# Shaping a nanobody against a DUF4144 protein

An aspartate at the very end of the target's chain presents a negative charge at one edge of the binding site. The rest of the site is largely a stretch of strand flanked by helices, mixing hydrophobic side chains with acids and histidines. The target is a DUF4144 domain-containing protein from Shewanella, possibly just one domain of it, and the binder is a 115-residue nanobody. All structures and binding effects here are computed, not measured.

Target sequence: MDNVHWPAIVQLHLHDELIYINTPQAWQDFLITDAIHLVTEDLLIDSSGQSYSFCQQANQHSLTPSGKLTVSQFIPVVQQFAQLQGHCCSSKLMFTSFEQGFAIIDQLD

Starting nanobody: EVQLVESGGGLVQAGESLRLSCAASGSNVSRKLVGWYRQPPGKQREGVAAIFITGGTTYAESVKGRFAISKANAKNTVYLQMNSLRPEDTAVYYCKVFGTKNHYWGQGTQVTVSS

Numbering is sequential along each chain and follows no antibody scheme. Substitutions are always in the binder, and each trial modifies the running best and is compared with it.

## Trial 1: Ala50Asn/Thr54Ser

In the binder's CDR2, Ala50 rests against target His37, while Thr54 touches and hydrogen bonds to target His15. The calculation finds the pair neutral, so the starting design stays. Asn50 adds a hydrogen bond to His37, but Ser54 loses His15, keeping only its backbone bond to target Glu17. Gain and loss may cancel.

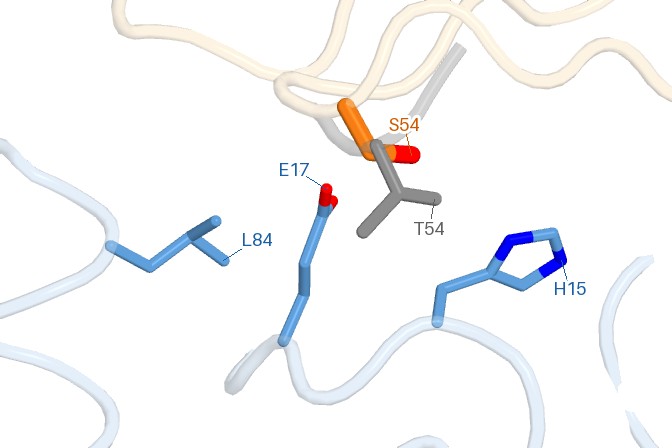
Thr54Ser near target His15, Glu17 and Leu84, with the old side chain gray, the new one orange and target residues blue. Throughout, dashed lines are the polar contacts of just the one model drawn; some don't hold up in repeat predictions, and the text doesn't count them.

## Trial 2: Phe98Tyr/Thr100Ser

In CDR3, Phe98 lies against target Ile19, Phe30 and Asp34. Thr100 contacts target Phe81 and hydrogen bonds to target Asp109, the terminal aspartate. The variant ranks about level and is not kept. Tyr98 trades Phe30 for a hydrogen bond to Asp34; Ser100 leaves Phe81 for target Ile105 and Leu108 but still bonds to Asp109. Retaining a ring and a hydroxyl probably preserves the fit.

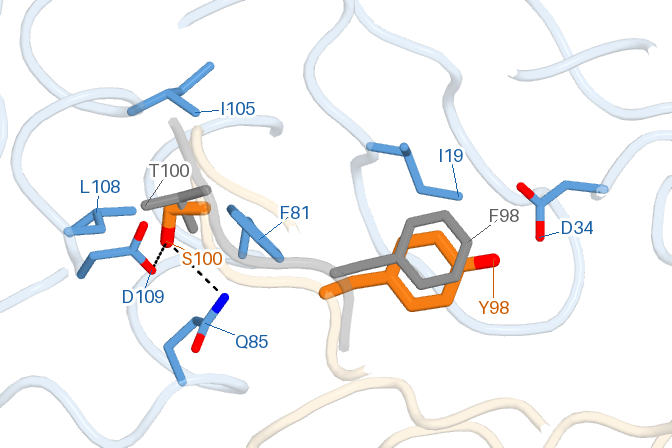
Phe98Tyr/Thr100Ser with target Ile19, Asp34, Phe81, Ile105, Leu108 and Asp109.

## Trial 3: Gly56Ser

Gly56 of CDR2 only grazes target His15. Serine is predicted to make no real difference, and glycine stays. The new side chain is just as peripheral, apparently finding no partner for its hydroxyl.

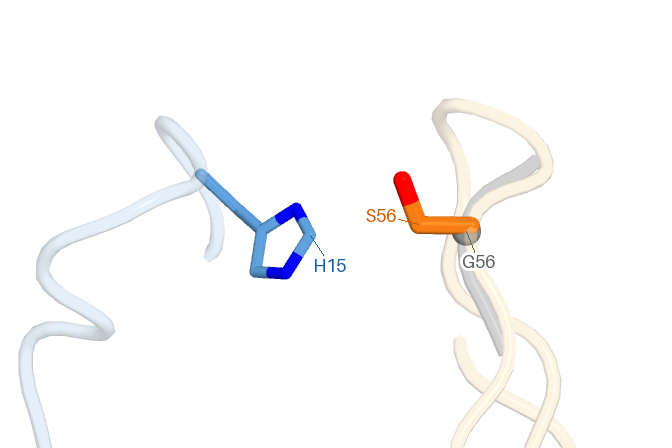
Gly56Ser beside target His15.

## Trial 4: Arg31Val/Thr100Leu

Arg31 in CDR1 skims target Leu84, Gln85 and Gly86, and Thr100 hydrogen bonds to target Asp109. The calculation disfavors this pair. Val31 gains packing and a backbone bond with Gln85, but Leu100, though touching target Phe81 and Leu108, no longer bonds to Asp109. Binder His103 also loses its bond to the backbone of target Tyr20. Replacing a hydroxyl with hydrocarbon beside a carboxylate is a plausible cost.

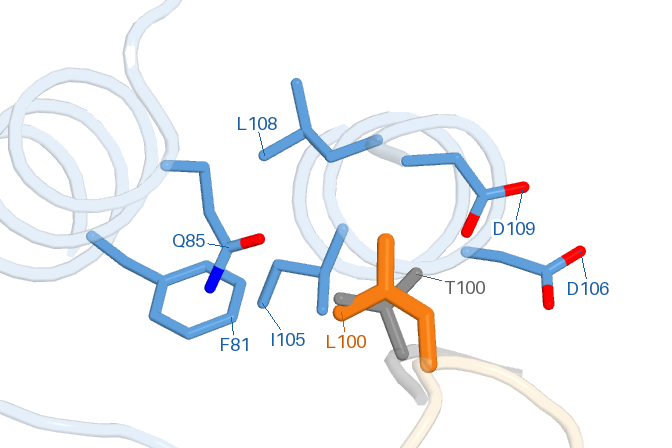
Thr100Leu among target Phe81, Leu108 and Asp109.

## Trial 5: Lys32Gln/Phe98Val

Lys32 of CDR1 forms a salt bridge with target Asp109, and Phe98 spans target Ile19, Phe30 and Asp34. Together the substitutions are expected to hurt. Uncharged Gln32 hardly reaches Asp109, Val98 retains only Ile19, and the backbone bond between binder Gly47 and target Thr33 disappears. Either the lost charge or the lost ring could be responsible.

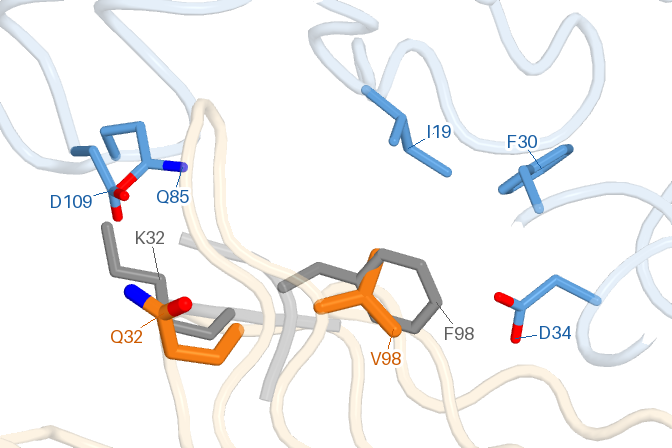
Lys32Gln/Phe98Val with target Ile19, Phe30, Asp34 and Asp109.

## Trial 6: Lys101Arg

Lys101 in CDR3 lies against target Asp106 and bonds through its backbone to target Asn22. Arginine is predicted to be neutral and is not adopted. It keeps the backbone bond and forms a salt bridge with Asp106. Such a bridge may earn little because both charges must give up some contact with water.

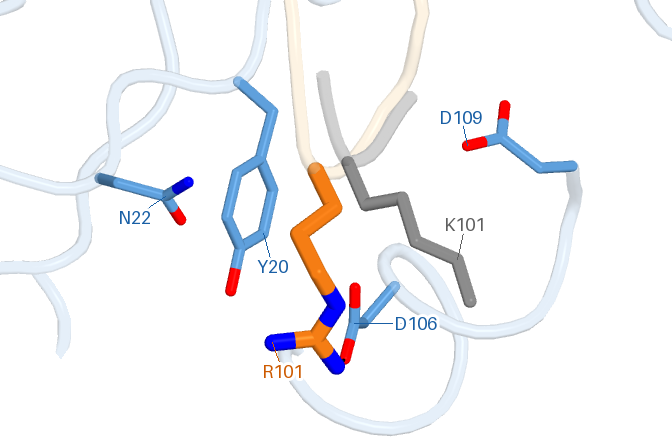
Lys101Arg near target Asn22 and Asp106.

## Trial 7: Phe52Ile

Phe52 of CDR2 nestles among target Leu12, His15 and Glu17. With isoleucine the design ranks far lower. The calculation cannot place this binder reliably, so there are no new contacts to interpret. Because the substitution stands alone, it suggests that hydrophobicity is insufficient here and that the broad, flat ring matters.

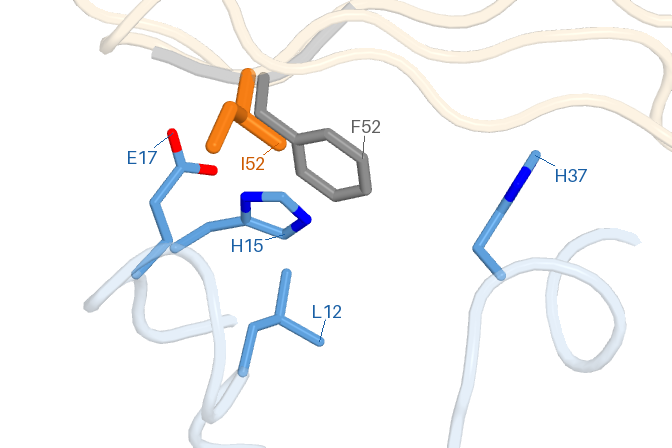
Phe52Ile with target Leu12, His15, Glu17 and His37.

## Trial 8: Thr58Ile/Phe98Ile

Thr58 in CDR2 hydrogen bonds to target His37, while Phe98 covers target Ile19, Phe30 and Asp34. This combination is predicted to be deleterious. Ile58 touches target Ile36 and His37 but cannot supply the hydrogen bond, and Ile98 reaches only Ile19. As in trial 5, the Gly47 backbone bond to target Thr33 goes, hinting that a smaller residue at 98 changes how the binder sits.

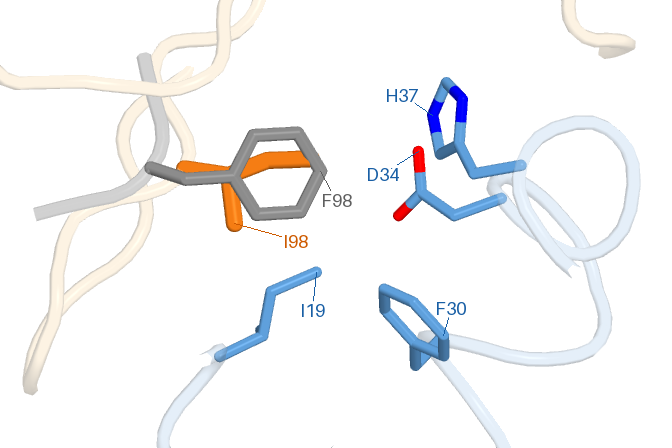
Phe98Ile near target Ile19, Phe30 and Asp34.

## Trial 9: Thr54Arg/His103Phe

Thr54 engages target His15 and Glu17, and His103 in CDR3 hydrogen bonds to the backbone of target Tyr20. The pair is favored by the calculation and becomes the running best. Arg54 gives up those contacts for a salt bridge with target Asp16. Phe103 exchanges its polar bond for packing against target Ile19, Ile21 and Phe30. A cation meets an acid and a ring covers a hydrophobic patch, so either or both may contribute.

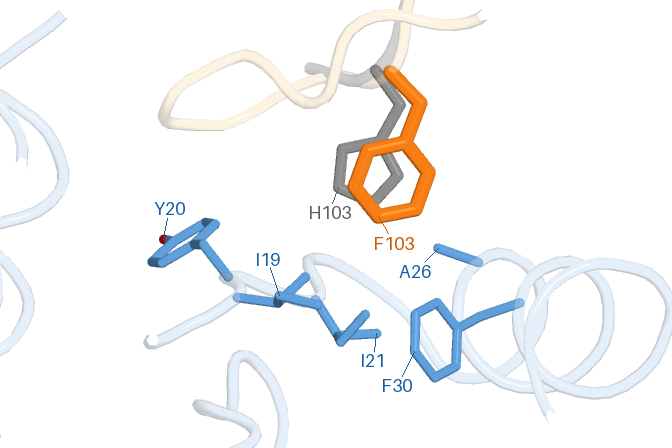
His103Phe with target Ile19, Tyr20, Ile21 and Phe30.

## Trial 10: Leu33Ile

Leu33 in CDR1 leans on target Ile19. Its isomer is expected to help, and Ile33 is carried forward. The partner remains Ile19, so the contacts do not explain the gain. Branching nearer the backbone might give a snugger fit or steady the local conformation.

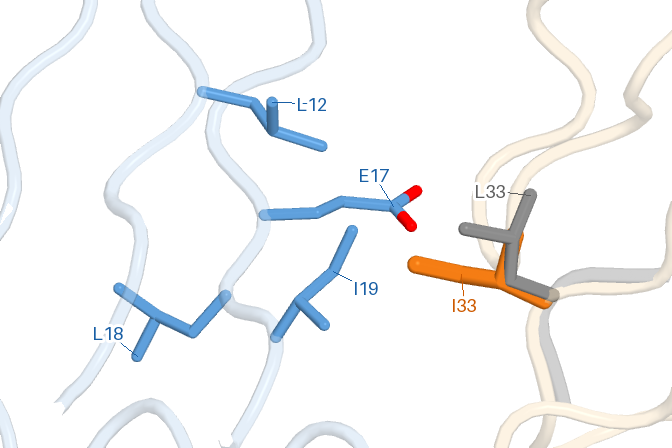
Leu33Ile beside target Ile19 and neighboring Leu12, Glu17 and Leu18.

## Trial 11: Thr58Ala/Phe103Tyr

Thr58 now touches target His15 as well as bonding to target His37, and Phe103 covers target Ile19, Ile21 and Phe30. The variant ranks worse than the running best. Ala58 scarcely meets either histidine. Tyr103 leaves the hydrophobic patch and bonds to the backbone of target Tyr20, as histidine did. A polar group on this ring may draw it away from useful packing, though the missing hydroxyl at 58 could also explain the decline.

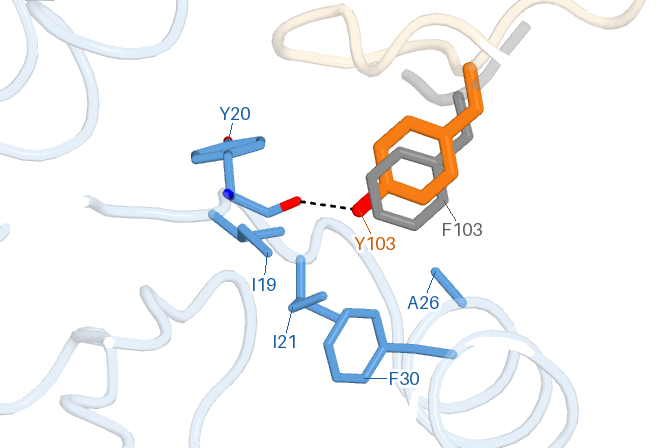
Phe103Tyr with target Ile19, Tyr20, Ile21 and Phe30.

## Trial 12: Arg31Lys/Ile53Leu

Arg31 now rests on target Gln85 and Gly86. Ile53 in CDR2 contacts target Glu17 and Leu84, with a backbone bond to Glu17. These conservative substitutions are disfavored by the calculation. Leu53 keeps the same partners, whereas Lys31 only brushes Gln85. Arginine's flat guanidinium group may cover this surface better, although a subtle shape effect at 53 remains possible.

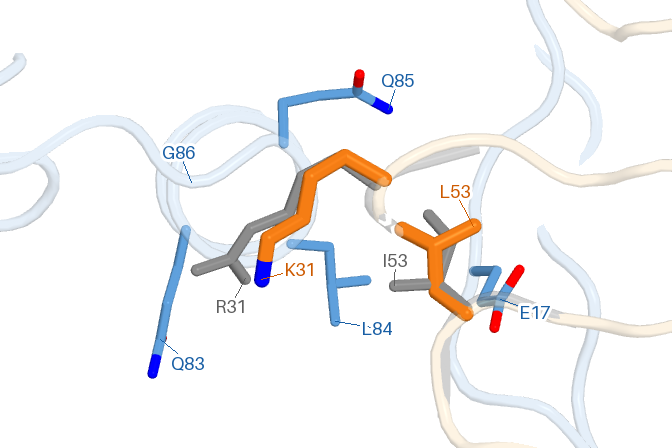
Arg31Lys/Ile53Leu near target Glu17, Leu84, Gln85 and Gly86.

## Trial 13: Phe98Thr/Thr100Trp

Phe98 still spans target Ile19, Phe30 and Asp34. Thr100 contacts target Phe81 and Leu108 and hydrogen bonds to target Gln85 and Asp109. The prediction is strongly deleterious. Trp100 packs broadly and bonds to the backbone of target Ile105, but loses the threonine side chain's bonds. Thr98 almost loses touch with Ile19, and binder Phe103 separates from target Ile19 and Ile21. Added bulk at the edge seems unable to replace packing at the center.

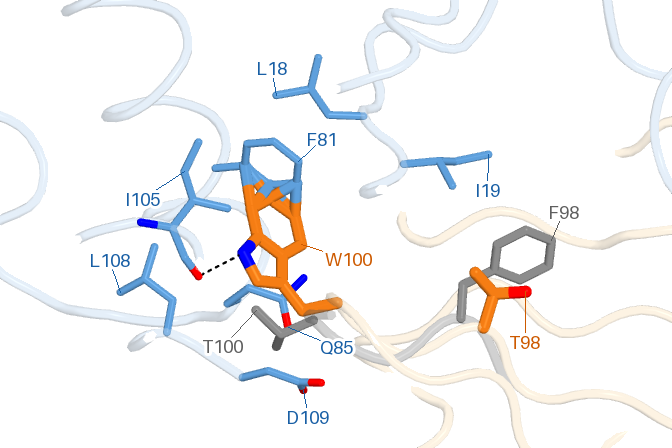
Phe98Thr/Thr100Trp with target Ile19, Phe81, Ile105, Leu108 and Asp109.

## Trial 14: Thr58Ser/Gly99Glu

Thr58 contacts target His15 and hydrogen bonds to target His37; Gly99 in CDR3 has no consistent partner. This design ranks higher and becomes the running best. Ser58 preserves the His37 bond, and binder Lys96 gains one to target Thr33, although Phe103 loses target Phe30. Glu99 lands near target Asp109, where like charges should repel. The contacts give no clear explanation, and neither substitution can be credited alone.

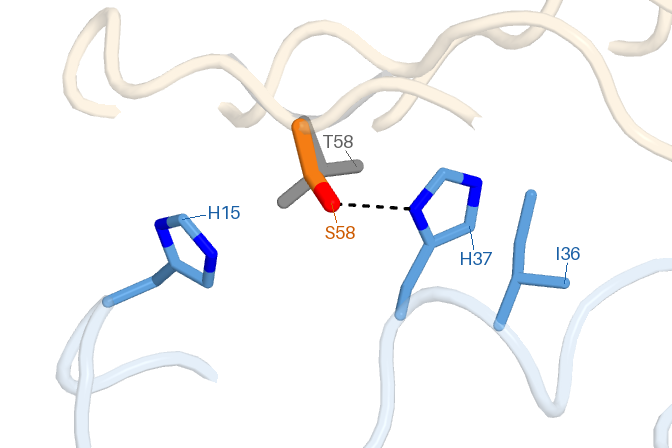
Thr58Ser near target His15, Ile36 and His37.

## Trial 15: Arg31Phe/Ile53Tyr

Arg31 lies along target Gln85 and Gly86, and Ile53 fits against target Glu17 and Leu84. The aromatic pair is expected to hurt substantially. Phe31 finds no stable contact, and Tyr53 keeps Leu84 and the backbone bond but stops packing against Glu17. Binder Arg54 also loses its packing on Glu17 and its bond to the backbone of target Asp16, suggesting that a large neighbor displaces it.

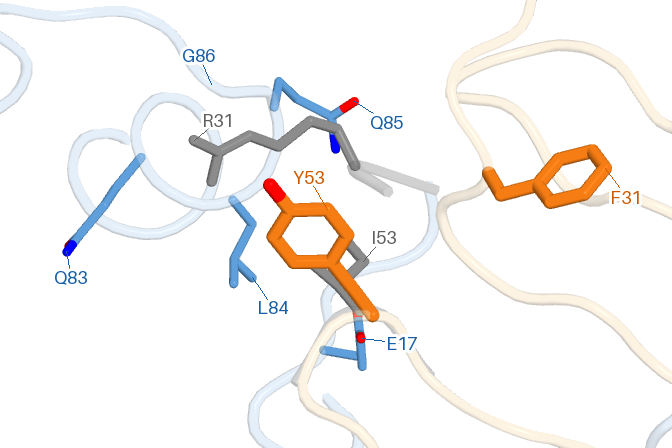
Arg31Phe/Ile53Tyr with target Glu17, Leu84, Gln85 and Gly86.

## Trial 16: Arg54Ile/Thr57Val

Arg54 forms a salt bridge with target Asp16, bonds to its backbone, and contacts target Glu17 and Leu84. Thr57, also in CDR2, only grazes target His15. The variant ranks lower and is set aside. Ile54 retains Glu17 and Leu84 but loses Asp16, while Val57 remains marginal. The missing charge pairing is the likelier cause.

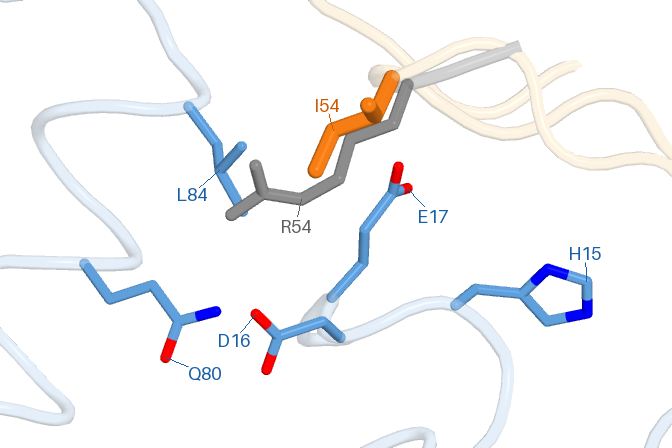
Arg54Ile near target Asp16, Glu17 and Leu84.

## What the target wants

The overall best is the design from trial 14, carrying Leu33Ile/Thr54Arg/Thr58Ser/Gly99Glu/His103Phe. It ranks far above the start, and its modelled interface is confident.

Final nanobody: EVQLVESGGGLVQAGESLRLSCAASGSNVSRKIVGWYRQPPGKQREGVAAIFIRGGTSYAESVKGRFAISKANAKNTVYLQMNSLRPEDTAVYYCKVFETKNFYWGQGTQVTVSS

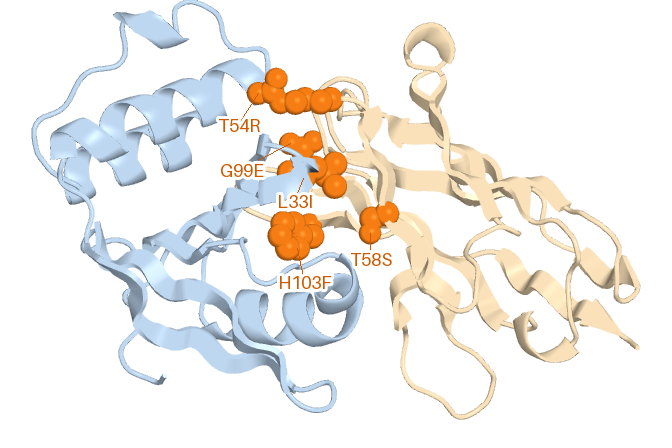
The final complex, with the target pale blue, the binder pale orange and side chains that differ from the start as orange spheres.

The predictions favor hydrophobic cover around target Ile19, Ile21 and Phe30, supplied by binder Ile33, Phe98 and Phe103. They also favor Phe52 against target Leu12, His15 and Glu17. Only positions 33 and 52 among these were changed alone, so the other preferences are inferred from pairs.

Around this center, the calculations favor a positive side chain at binder position 54 for target Asp16, and small hydroxyl-bearing residues at 58 and 100 for target His37 and Asp109. Arg31 and Ile53 fare better together than the alternatives tried. Binder Tyr37 and Lys96 engage target Asp34, and Gly47 bonds to target Thr33, but these positions remain untested.

The predictions argue against replacing the ring at 52 or 98 with a smaller side chain, removing the hydroxyl at 58 or 100, putting a polar ring at 103, or introducing aromatics at both 31 and 53. Glu99 belongs to the best design, but nothing here shows that the target prefers an acid there.